The target is a RelE/StbE family addiction module toxin from Bacillota.

Target sequence: MKYKIVRTDKADEQLREITFYIAEDSGSIDIALNYLDKIEAAINDLEDFSMSGSIPRYSILRKQGYRVLIVERHLIFYKVDDNKRTVIIYAIVDGRREYRNLI

Starting antibody Fv, with VH and VL each numbered sequentially: VH: QVQLVQSGAEVKKPGASVKVSCKGSGYTLEGYNMHWVRQAPGQRLEWIGEILLVVDHAYYNQKFKGRVTLTVDISASTAYMELSSLRSEDTAVYYCARVPPPEPGKPYEEVWGQGTLVTVSS VL: DVVMTQSPLSLPVTPGEPASISCRSSQSLLGSEGYTYLNWYLQKPGQSPQLLIYGASNRASGVPDRFSGSGSGTDFTLKISRVEAEDVGVYYCMQSLGSPYTFGQGTKVEIK

All structures and outcomes described here are computational predictions, not measurements.

The first candidate, VH P102I in CDR-H3, is predicted to bind more strongly than the starting design. The proline only grazes target Arg96 and Arg97, whereas the isoleucine's backbone hydrogen-bonds to the backbones of target Arg96 and Glu98. Next door, VH Glu103 gains a hydrogen bond to target Asn101. Proline has no amide hydrogen and restricts the chain, so replacing it probably lets the two loops pair. This candidate becomes the working design.

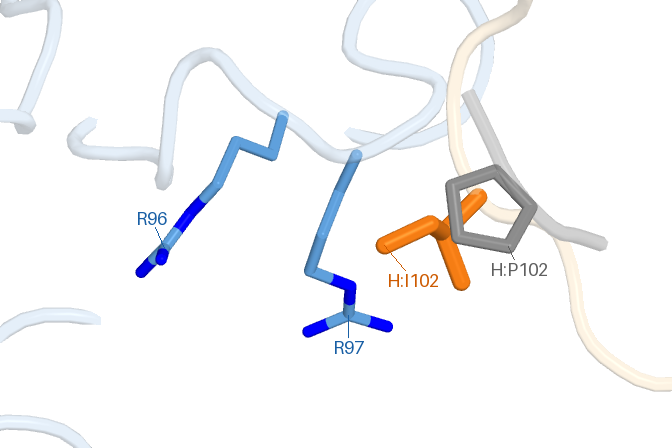
VH P102I beside target Arg96 and Arg97, with the old side chain gray, the new one orange and target residues blue. Here and below, any dashes link polar atoms that lie close in one sampled model; the discussion ignores those that don't recur across predictions.

The VL L97Q candidate, in CDR-L3, shows essentially unchanged predicted binding. Both residues hydrogen-bond to target Arg96 through the backbone, and glutamine adds a hydrogen bond to target Tyr21. A new polar contact may only repay the cost of shedding water. Leucine stays.

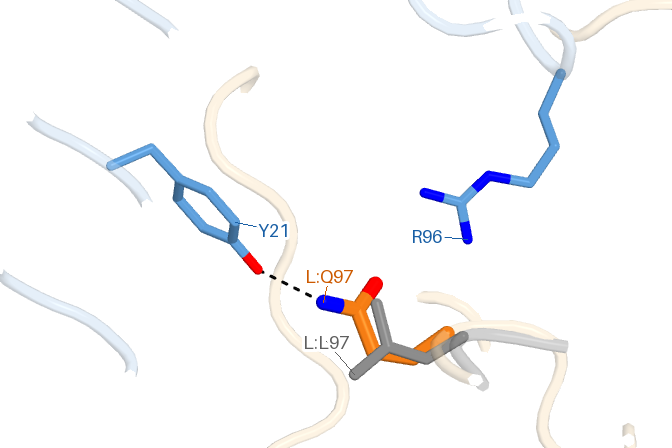
VL L97Q with target Tyr21 and Arg96.

For VH E50D, in CDR-H2, the computed outcome is an improvement. Either acid forms a salt bridge with target Arg73, but the surroundings shift with the shorter one. VH Leu52 settles against target Leu75, VH Val54 meets target Pro56, and VL Tyr101 hydrogen-bonds to target Arg96. Meanwhile, VH Leu52 and Val55 lose backbone hydrogen bonds to target Arg57. Aspartate may seat the loop better while preserving the charge pair, and it joins the working design.

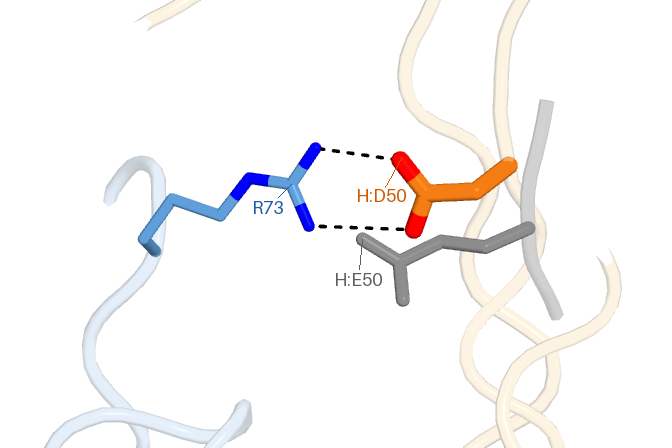
VH E50D with target Arg73.

The expectation for VL G31W, in CDR-L1, is that it leaves binding about where it was. Glycine hardly reaches target Tyr21, while tryptophan lies against target Ile22, Ile31 and Tyr35 and makes a backbone hydrogen bond to target Asp25. However, VL Leu30 and Ser32 trade their contacts with target Tyr21 for others, so the loop seems to exchange one fit for a comparable one. The change is set aside.

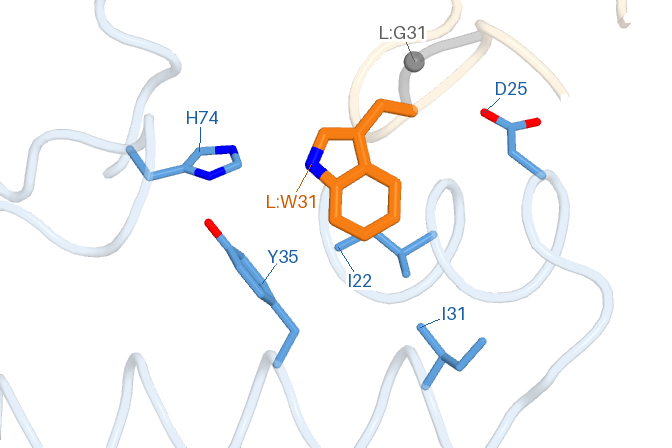
VL G31W with target Ile22, Asp25, Ile31 and Tyr35, the old binder overlaid on the new pose.

VH P101Y, in CDR-H3, does not appreciably move predicted binding. Proline rests on target Glu98, and tyrosine spreads across the target stretch from Arg96 to Tyr99. Elsewhere some contacts form, but VH Glu30, Leu52 and Val54 lose their packing against target Arg57, Leu75 and Pro56, respectively. Those losses may cancel the local gain, and proline is retained.

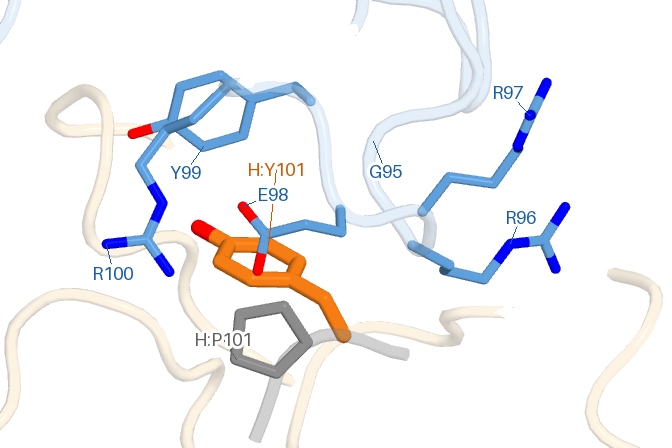
VH P101Y beside the target segment from Gly95 to Arg100.

With VH L52I, in CDR-H2, modelled binding comes out weaker than for the working design. Leucine sits against target Leu75, but isoleucine gives up that contact and merely brushes target Arg73. VH Val54 also leaves target Pro56. Since the two side chains are equal in size and similarly hydrophobic, shape is the likely cause: branching nearer the backbone seems to suit this spot less well. Leucine is kept.

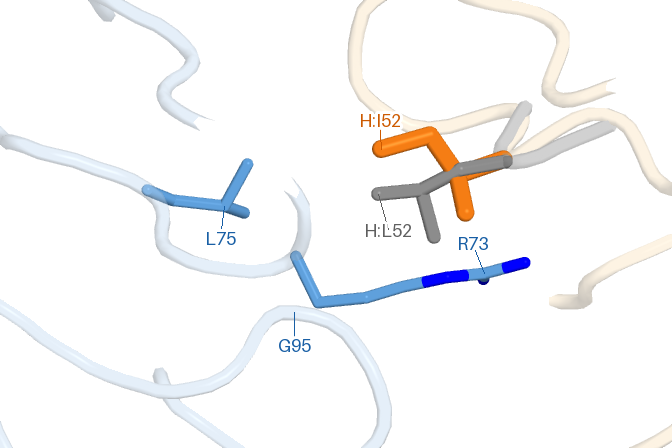
VH L52I with target Arg73, Leu75 and Gly95.

Against the working design, the VH I102D candidate is predicted to be a far weaker binder. This CDR-H3 position keeps its backbone pairing with target Arg96 but loses that with Glu98. A plausible reading is that the new carboxylate is repelled by target Glu98, which already has VH Glu103 nearby. Removing proline is apparently not enough, and isoleucine stays.

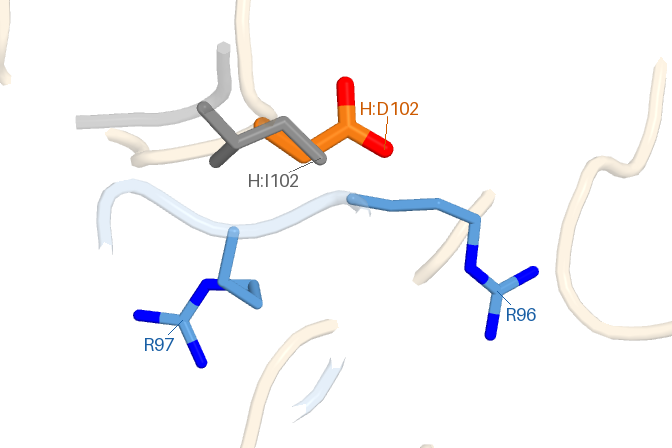
VH I102D with target Arg96 and Arg97.

The VH H57M + VL E33Q candidate shows much poorer predicted binding. In the working design, the CDR-H2 histidine leans on target Ile70 and the CDR-L1 glutamate on target Arg97. The candidate cannot be placed reliably on the target, so there are no new contacts to interpret, and this result cannot apportion the loss. Neither change is kept.

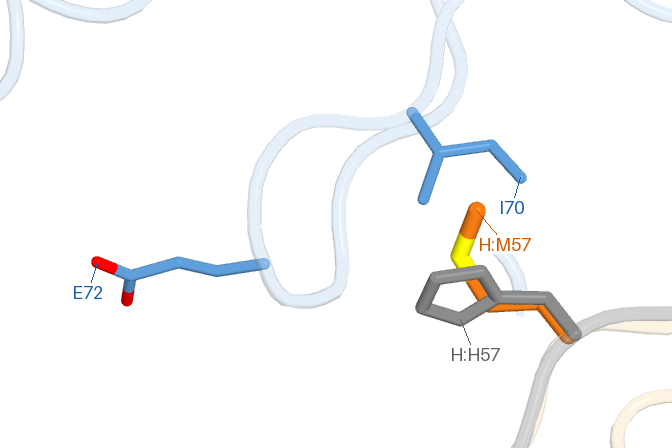
VH H57M with target Ile70 and Glu72, the candidate superimposed on the working design's pose.

The computed result of VL S32F, in CDR-L1, is no real difference in binding. Serine contacts target Tyr21, whereas phenylalanine lies against target Arg97, with which VL Glu33 now forms a salt bridge. Aromatic rings often sit well against arginine, and the contacts do not explain why no benefit follows. Serine remains.

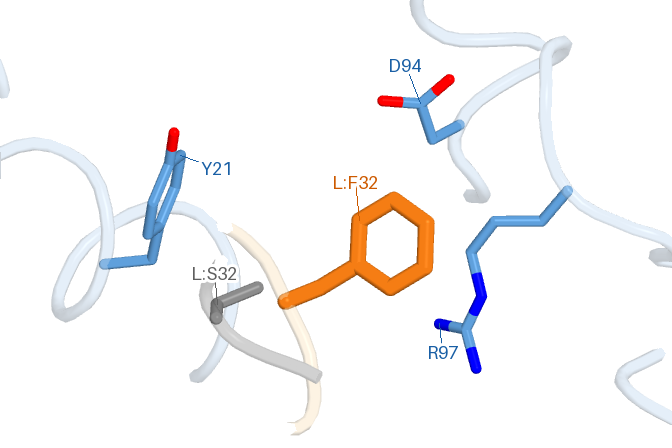
VL S32F with target Tyr21, Asp94 and Arg97.

VL L97N is expected to leave binding much the same. This CDR-L3 position loses its backbone hydrogen bond to target Arg96, and asparagine only skims target Asp25. New contacts may compensate, including VL Tyr37 against target Arg96 and VL Tyr101 against target Arg73. As with glutamine, there is no advantage, and the change is dropped.

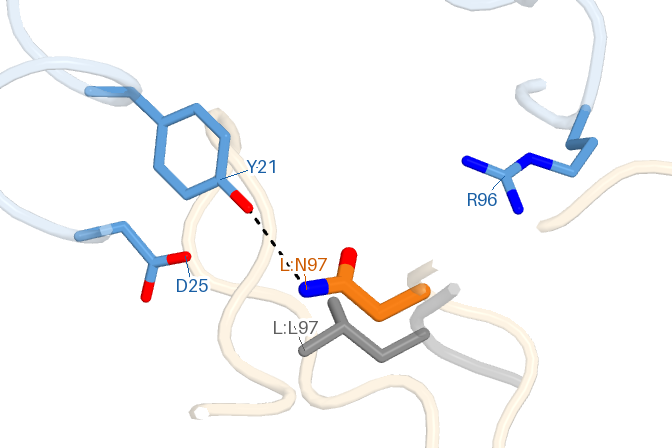
VL L97N with target Tyr21, Asp25 and Arg96.

VH P101N, back in CDR-H3, makes little difference to modelled binding. Asparagine extends proline's contact with target Glu98 to Arg96 and Arg97, and hydrogen-bonds to the latter's backbone. Yet VH Glu30, Leu52 and Val54 lose the same packing as they do with tyrosine here, again suggesting a trade between loops. The working design keeps proline.

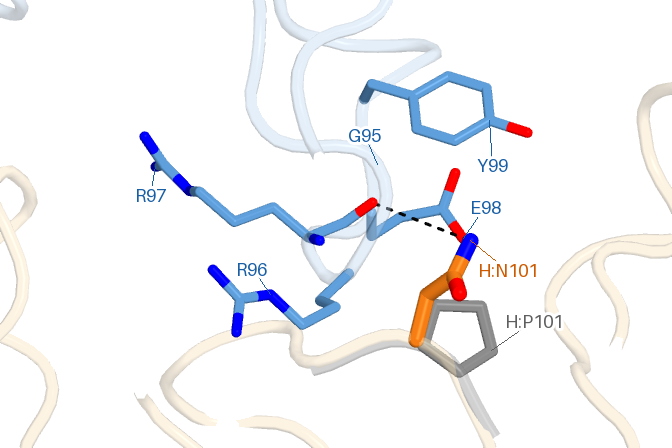
VH P101N beside the target segment from Gly95 to Tyr99.

With VH Y59W + VH I102R, predicted binding comes out about equal to that of the working design. In CDR-H2, tryptophan does what tyrosine did, lying against target Glu72 and Arg73 and hydrogen-bonding to the Glu72 backbone. In CDR-H3, arginine preserves the backbone pairing with target Arg96 and Glu98. It also touches target Arg97, which brings like charges together. The changes could each be neutral or could offset one another, and neither is carried forward.

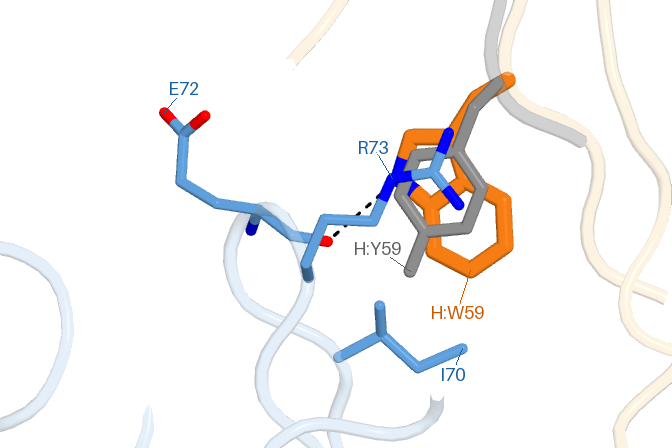
VH Y59W with target Ile70, Glu72 and Arg73.

The candidate with VL E33Q alone is predicted to bind more weakly than the working design. Glutamine keeps this CDR-L1 position against target Arg97 and even adds a hydrogen bond to it, while VL Leu30 loses its backbone hydrogen bond to target Tyr21. Glutamate's negative charge probably helps beside the arginine even without a steady salt bridge, and it is retained. The loss is smaller than with VH H57M + VL E33Q, suggesting that the methionine contributed there.

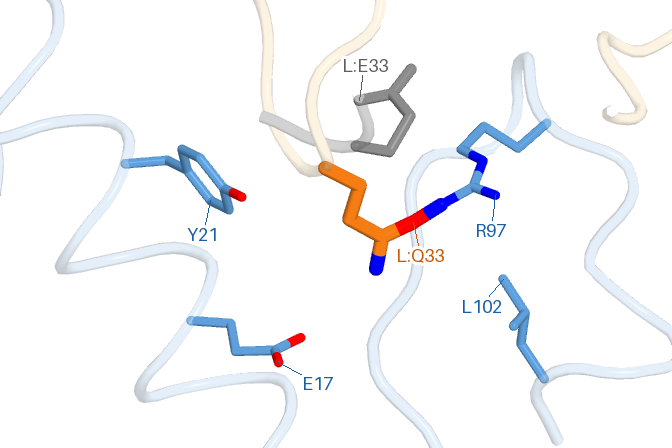
VL E33Q with target Glu17, Tyr21, Arg97 and Leu102.

The VH D50N + VH D56I candidate shows far poorer computed binding. These CDR-H2 aspartates form salt bridges with target Arg73 and Arg57, respectively, and without them no dependable binding pose emerges. Lost charge pairing is the natural inference, although the share of each change is unknown. Both aspartates stay.

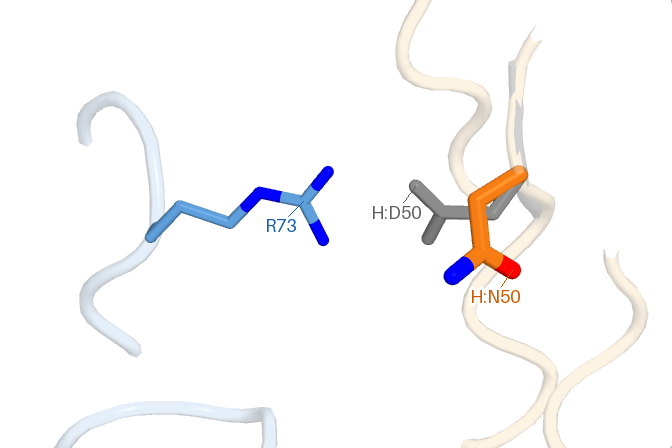
VH D50N with target Arg73, the candidate superimposed on the working design's pose.

For VL L30V + VL P100T, the predicted outcome is an improvement. In CDR-L1, valine makes the same backbone hydrogen bond to target Tyr21 as leucine. In CDR-L3, neither proline nor threonine touches the target consistently. Nearby, VL Gly98 gains a backbone hydrogen bond to target Arg96 as VL Tyr101 loses its own bond to that residue. The benefit may be indirect, through loop shape, and cannot be assigned to either change. Both are kept.

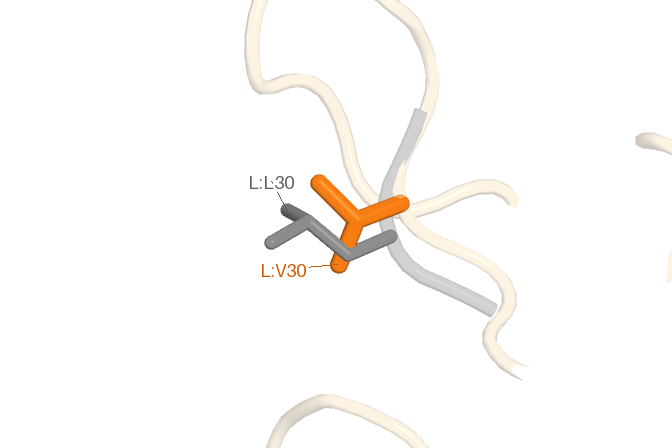
VL L30V, with no target residue near enough to be drawn.

The best design overall therefore carries VH E50D + VH P102I + VL L30V + VL P100T. It is predicted to bind far better than the starting design, and its interface is modelled with confidence.

Final sequence: VH: QVQLVQSGAEVKKPGASVKVSCKGSGYTLEGYNMHWVRQAPGQRLEWIGDILLVVDHAYYNQKFKGRVTLTVDISASTAYMELSSLRSEDTAVYYCARVPPIEPGKPYEEVWGQGTLVTVSS VL: DVVMTQSPLSLPVTPGEPASISCRSSQSLVGSEGYTYLNWYLQKPGQSPQLLIYGASNRASGVPDRFSGSGSGTDFTLKISRVEAEDVGVYYCMQSLGSTYTFGQGTKVEIK

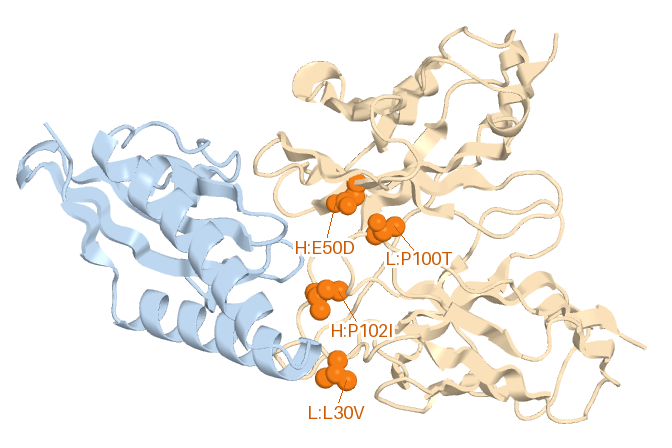
The whole final complex, with the target pale blue, the binder pale orange and side chains that differ from the start as orange spheres.

The predictions favor a binder that meets this target's arginines with acids: VH Asp50, in preference to glutamate, at target Arg73, VH Asp56 at target Arg57, and VL Glu33 near target Arg97. They also favor well-fitted packing from CDR-H2, with VH Leu52 on target Leu75, VH Val54 on target Pro56, Tyr58 and Tyr99, and VH Val55 and His57 on target Ile70. An aromatic hydrogen-bond donor at VH position 59 covers target Glu72 and Arg73.

Backbone contacts carry much of the rest. VH position 102 appears to need a residue, such as isoleucine, that allows pairing with target Arg96 and Glu98. The CDR-L3 backbone also holds target Arg96, and VL Val30 and Thr100 are favored as a pair.

The predictions argue against proline or aspartate at VH position 102, isoleucine at VH position 52, glutamine at VL position 33, especially alongside VH Met57, and removing both CDR-H2 aspartates. The replacements tried at VH position 101 and VL positions 31, 32 and 97 bring no predicted gain, so weigh any new contact against what shifts elsewhere.